The target is bacterial citrate lyase subunit beta/citryl-CoA lyase.

Target sequence: MLDLEDAVAVGDKDAARVAVGDFLSTGVQVLVRVNGTDTSWCADDLQMLAQWKCAVMVPKAHSASQLQSIAEQLAPGTPLVALIETAAGVNATEAICAVDTVVRAAFGSIDLGAELGVDPDLHQALQYARSAVVLGSAAAERAAPLDGVTTELGDMGMLSDDISHAVRLGFGGKLCIHPRQVAAVNQRFAPSPEELDWARKVVDEAVGGEVCVVDGKMVDKPVLARAERILLRAR

Starting minibinder: MKKAKVEKLPGDFLKISLGKVAIYVSPANALDLDVELNRELFGDEYVETEEDYERFVERIARFLEEKEEEDQ

The two are predicted to dock like this:
């Protein structure tokens, strides 16, 4: 991800935008995080990005009208990732994700924790917010959201615990802050060999749409749909 | 010939710069399962390994170096 927001000092915002535009002119396809709509830099960021083929992460996503306005300022069909990191964004997740070019939500635990006055590393403190983002994404018929970063790089146990929490809540992946986190995240979000075996059995037994029994349990339309999604996840 | 500089920033961002020109990078994410959605979002920066990330950072550094040479 190329960043125009928090990585960039206020005095460097315009120069960073020009440099990113010049890099995009080479035909590279990347994800770019723009400055929030509450800033004077957002409009210039969008105007530059409208010239190029890229994906856009929108920080501090808080309403469907905000995301719709951003989509209208970009090239038609530009994929958007809505970064849900405010209380308003959590409560508006379904409406945000229903915006046509919003392909996925991502969860920003650090900024949300600061707004709520809670420890973002404590799973219990943000469990409702995480589940609300998962539910809103599903209700909008979008991909499962990306969980936020784990900032601890030395203790891989913390990363493993955070991945387990996200998987159990129904997240589809996780944002990384270091390349060595990527393999662990990808492995844990991939279907297990046991899940693949079950899903293959269900699809093979359900040929013709008949109700059947697999591993002692009834296979009906919801179970078949779940098995088919598991097989898509493995592709 | 001038060489681009790579610096770590607070929040684990990288600043890749040559003179006053800089591009700011976070290692993205990754993901799950939907390889097509990943490629749609992350494109050429879709990173599965540390070597993938290092290659992308070097690509940016070379871009800045080549642009400096063209502007000379």
């Amino acid at each position: 991800m190329l960043d125009l927001e928090d990585a960039v000092a206020v005095g460097d915002k315009d120069a960073a935008r020009v440099a990113v535009g010049d890099f995009l002119s080479t035909g590279v396809q990347v994800l770019v995080r723009v400055n929030g709509t509450d800033t004077s830099w957002c409009a210039d960021d969008l105007q530059m990005l409208a010239q190029w083929k890229c994906a856009v992460m929108v920080p501090k996503a808080h309403s469907a009208s905000q995301l719709q306005s951003i989509a209208e300022q970009l090239a038609p069909g530009t994929p958007l990732v809505a970064l849900i990191e405010t209380a308003a964004g959590v409560n508006a997740t379904e409406a945000i994700c229903a915006v046509d070019t919003v392909v996925r939500a991502a969860f920003g635990s650090i900024d949300l924790g600061a707004e709520l006055g809670v420890d973002p590393d404590l799973h219990q403190a943000l469990q409702y917010a995480r589940s609300a983002v998962v539910l809103g994404s599903a209700a909008a018929e979008r991909a499962a959201p990306l969980d936020g970063v784990t900032t601890e790089l030395g203790d891989m146990g913390m990363l493993s615990d955070d991945i387990s929490h996200a998987v159990r809540l129904g997240f589809g992946g996780k944002l990384c802050i270091h390349p060595r986190q990527v393999a662990a995240v990808n492995q844990r979000f991939a279907p297990s060999p046991e899940e693949l075996d079950w899903a293959r059995k269900v699809v093979d037994e359900a040929v013709g749409g008949e109700v059947c029994v697999v591993d002692g349990k009834m296979v009906d339309k919801p179970v078949l749909a779940r098995a088919e999604r598991i097989l898509l996840r493995a592709r | 010939m001038k060489k681009a500089k790579v610096e770590k920033l607070p929040g684990d961002f990288l600043k890749i710069s040559l003179g006053k020109v800089a591009i700011y990078v976070s290692p993205a994410n990754a993901l799950d399962l939907d390889v097509e959605l990943n490629r749609e979002l992350f494109g050429d920066e879709y990173v599965e390994t540390e070597e993938d990330y290092e290659r992308f950072v070097e690509r940016i550094a070379r871009f800045l170096e080549e642009k400096e040479e063209e502007d000379q």

All structures and binding changes here are computed predictions, not measurements.

## Design 1

Q: Suppose the binder carries D12G and N29I. Does it become a poorer binder?

A: Yes, a far poorer one is predicted. Binder D12 lightly touches target L153 and I177, and binder N29 grazes target K174, L175 and C176. The variant cannot be placed reliably, and these faint contacts do not explain why. The starting design remains the current lead.

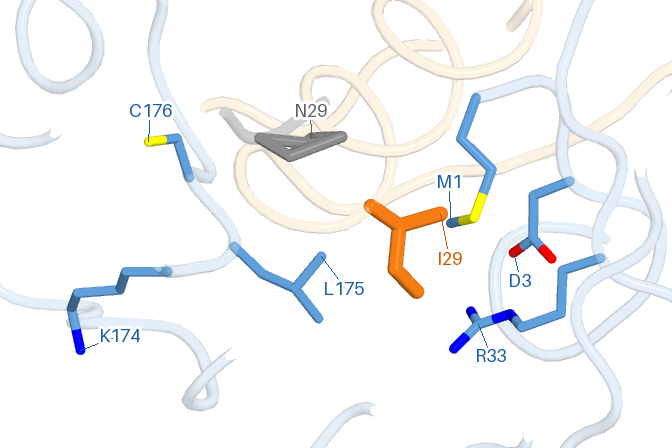
N29I overlaid on the earlier pose near target K174, L175 and C176, with the old side chain gray, the new orange and target residues blue. The close-ups each come from a single predicted structure, whose polar contacts are dashed; the description keeps to bonds found in a majority of the models.

## Design 2

Q: Does A28Q impair binding?

A: Yes, predicted binding is severely impaired. Binder loop residue A28 just reaches target M1 and C176, and glutamine leaves no dependable pose. A long polar side chain may suit this greasy spot poorly. A28 stays.

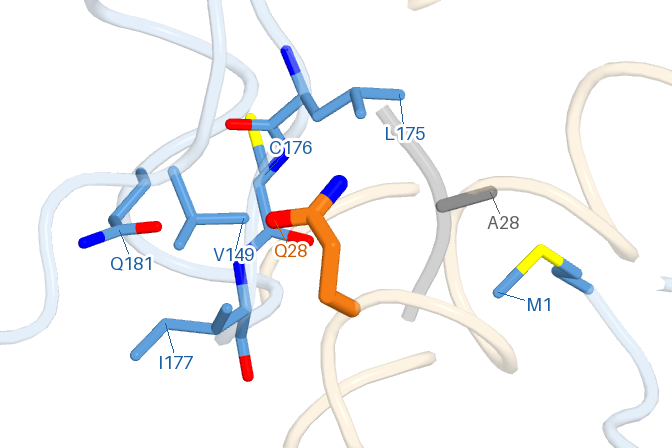
A28Q overlaid on the earlier pose near target M1 and C176.

## Design 3

Q: Would D32L with L41Q disrupt binding?

A: No, modelled binding looks undisturbed. Binder L32 packs against target R104, replacing a salt bridge. Binder Q41 loses leucine's packing with target V81 and V103 and its backbone hydrogen bond to target L31. The pose shifts, and a new backbone bond to target R104 may compensate. Neither replacement is kept.

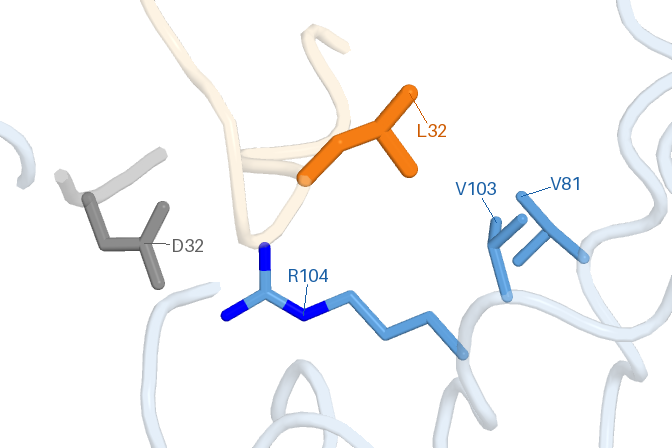
D32L near target V103 and R104, with the old binder overlaid on the new pose.

## Design 4

Q: Rate E40D with F63R: helps, hurts, or neutral?

A: Hurts badly in the prediction, and both are dropped. On the binder's helices, E40 meets target P79, while F63 rests against target D22, F23 and T26. No trustworthy pose emerges. Lost aromatic packing is a plausible cause, but neither replacement is tested alone.

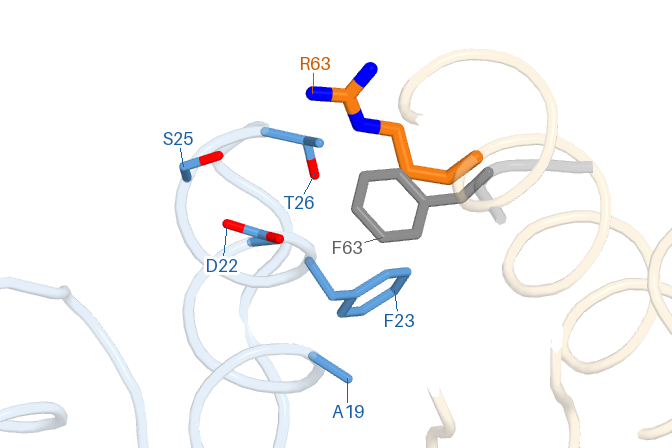
F63R beside target D22, F23 and T26.

## Design 5

Q: Is the V25L, E45N variant a stronger binder than the current lead?

A: No, it is predicted to be far weaker. Binder V25 skims target M1 and L2. Binder E45 hydrogen-bonds to the backbone of target M1 and packs with M1 and V30. Without a reliable new pose, the cause is unclear. The current lead stands.

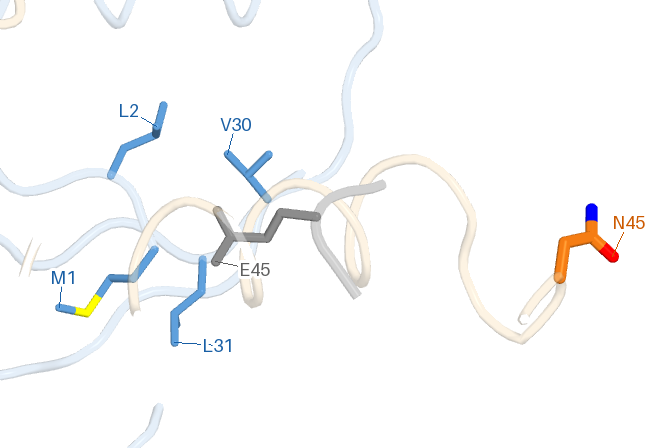
E45N overlaid on the earlier pose near target M1 and V30.

## Design 6

Q: Up, down, or flat: where do L41I and E45S take binding?

A: Up, by prediction, and both carry forward. In the binder's first helix, I41 loses a backbone bond to target L31 but packs against target L31 and R104 as well as V81 and V103. Isoleucine may fit this largely hydrophobic patch better. Binder S45 retains contact with target V30, and either replacement could contribute.

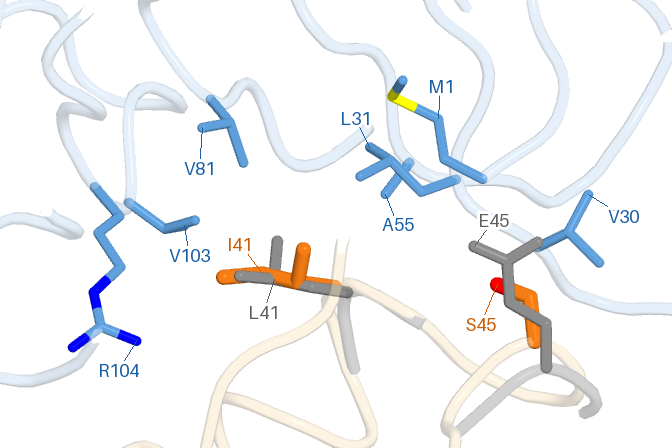
L41I and E45S among target V30, L31, V81, V103 and R104.

## Design 7

Q: Suppose N29M and E40L are present. Is the binder poorer for it?

A: Yes, it is expected to be much poorer, so both are discarded. In the current lead, N29 shares a backbone hydrogen bond with target C176, and binder E40 touches target P79. Methionine might unsettle that backbone pairing, but the variant has no credible pose to check.

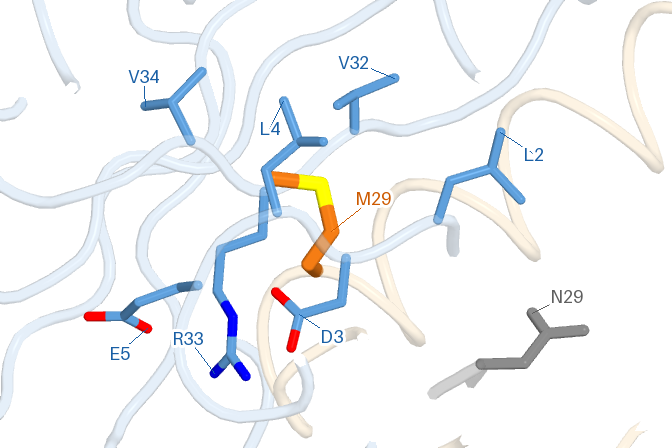
N29M overlaid on the earlier pose, with target D3, E5 and R33.

## Design 8

Q: Do A22I and S26K impair binding?

A: Yes, computed binding falls sharply. Both sit on the binder's third strand. I22 gains packing with target D12, while binder K26 keeps the backbone bond to target M1 and adds packing there. These added contacts do not explain the fall. Neither replacement is retained.

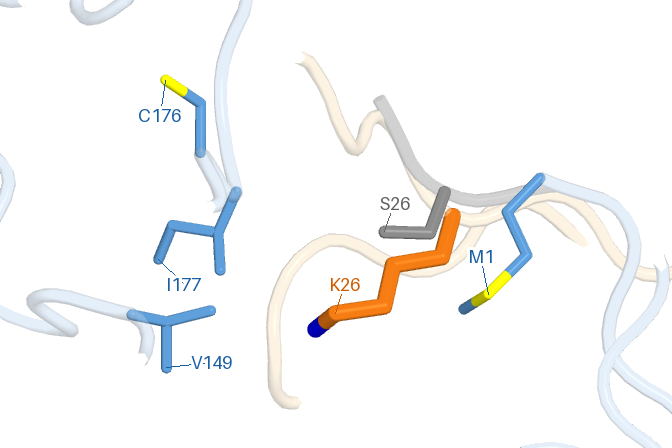
S26K near target M1, C176 and I177.

## Design 9

Q: Would D32G disrupt binding?

A: No, it enhances predicted binding and joins the current lead. This binder loop position trades a salt bridge with target R104 for a backbone hydrogen bond to target N186. Binder D34 takes over the salt bridge, binder N38 also bonds to R104, and binder L33 pairs backbones with target G172. Glycine's flexibility probably permits this rearrangement.

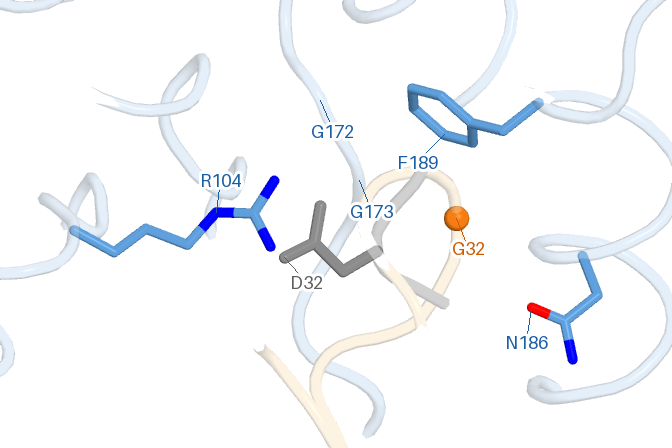
D32G near target R104, G172 and N186.

## Design 10

Q: Rate V25A with G32D: helps, hurts, or neutral?

A: Hurts, as modelled, so neither stays. Binder A25, like valine, only brushes target M1 and L2. Binder D32 packs against target G172 without glycine's bond to target N186, and binder L33 loses its G172 packing. This fits a preference for glycine, though V25A may share the blame.

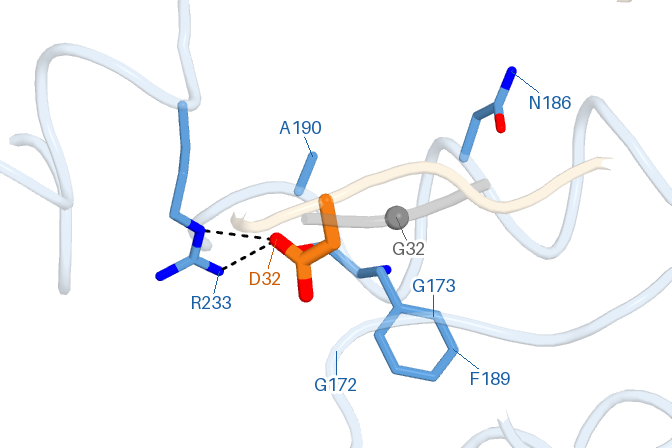
G32D near target G172, N186 and F189.

## Design 11

Q: Is the I23S, T49Y variant stronger than the current lead?

A: No, it is computed to be far weaker and is set aside. Binder I23 nestles against target L2, A19 and F23, whereas binder T49 hardly reaches target P179. No reliable pose remains. Small, polar serine in that hydrophobic cluster is the likelier culprit.

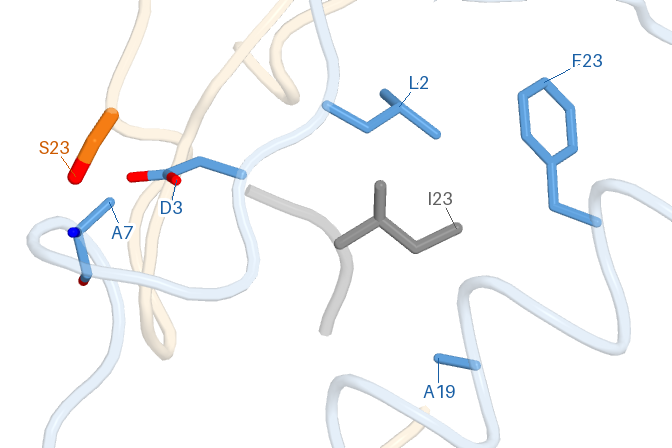
I23S overlaid on the earlier pose near target L2, A19 and F23.

## Design 12

Q: Up, down, or flat: how do D12T and R59K affect binding?

A: Flat, in the prediction. Binder T12 packs against target I177 as aspartate does, suggesting the charge is dispensable. Binder K59 meets target V28 more loosely than arginine, at little apparent cost. The current lead is unchanged.

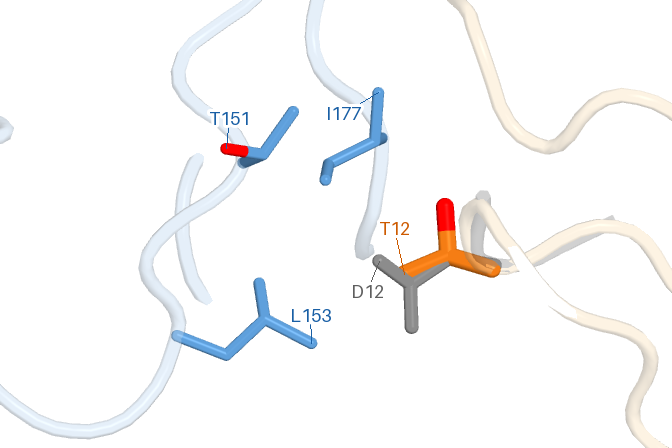
D12T near target T151, L153 and I177.

## Design 13

Q: Suppose D12G and V25Y are present. Does the binder become poorer?

A: No, it is predicted to be better, and both are kept. Binder Y25 packs against target L2, which valine only grazes, while binder G12 largely gives up target I177. The ring's reach may supply the gain. Since G12 is tolerated here, N29I becomes the likelier problem in design 1.

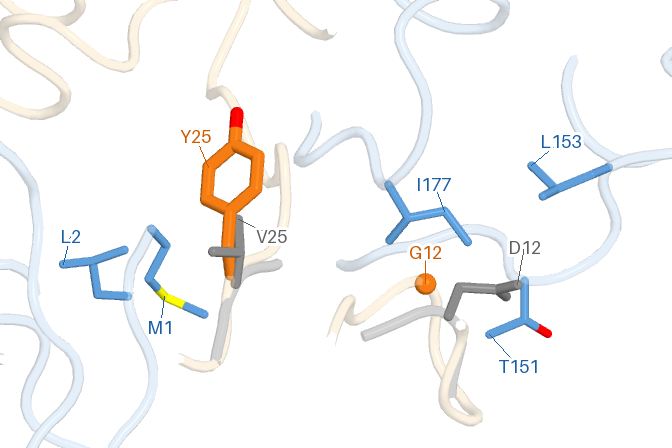
V25Y and D12G with target M1, L2 and I177.

## Design 14

Q: Do L33I and F42Q impair binding?

A: No, modelled binding is left intact. Binder I33 preserves the backbone bond to target G172 and packing with target R233. Binder Q42 loosens contact with target L31, perhaps offset by new packing elsewhere against target C176 and R235. Neither is adopted.

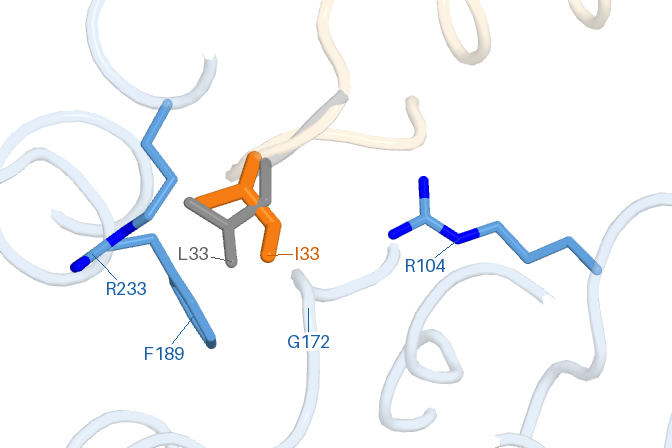
L33I near target G172, F189 and R233.

## Design 15

Q: Would A28F with L31S disrupt binding?

A: No, the pair enhances predicted binding and is kept. Where binder A28 packs against target M1, F28 also reaches target M57, V149, L175 and I177. This hydrophobic pocket plausibly welcomes a ring more than design 2's glutamine. Binder S31 keeps the backbone bond to target K174, with packing shifting from target V182 and N186 to V182 and V185. Neither replacement's share is isolated.

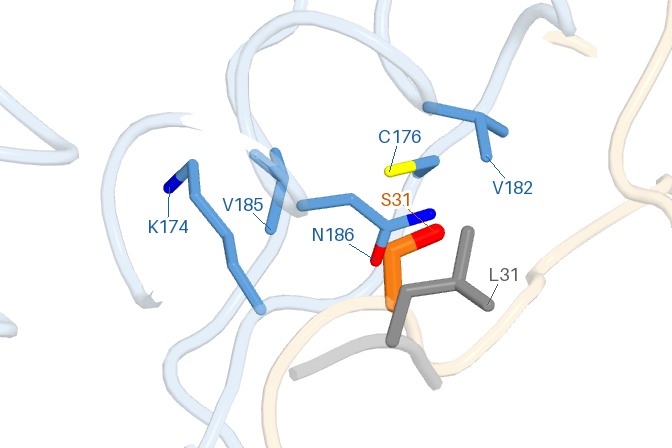
L31S near target K174, V182, V185 and N186.

## What the predictions favor

Design 15 is the best overall, predicted to bind far better than the start. It carries D12G, V25Y, A28F, L31S, D32G, L41I and E45S.

Final sequence: MKKAKVEKLPGGFLKISLGKVAIYYSPFNASGLDVELNREIFGDSYVETEEDYERFVERIARFLEEKEEEDQ

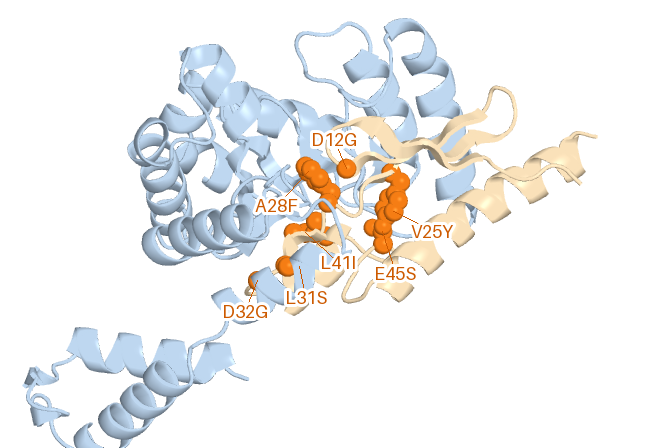
The final complex, with the target pale blue, the binder pale orange and changed side chains as orange spheres.

The predictions favor hydrophobic binder side chains at several patches: I23 and Y25 against target L2, F28 in the pocket around target M57 and L175, I41 against target V81 and V103, and F56, I60 and F63 around target F23.

They also favor backbone pairing, from binder Y24 and S26 to target D3 and M1, and from binder F28, N29 and S31 to target C176 and K174. Glycine is preferred at binder position 32, the only gain tested alone, with acidic D34 and polar N38 nearby to engage target R104.

The clearest replacement to avoid is A28Q. I23S, F63R, hydrophobic replacements of N29, and A22I with S26K also look unfavorable, though that evidence comes only from paired replacements.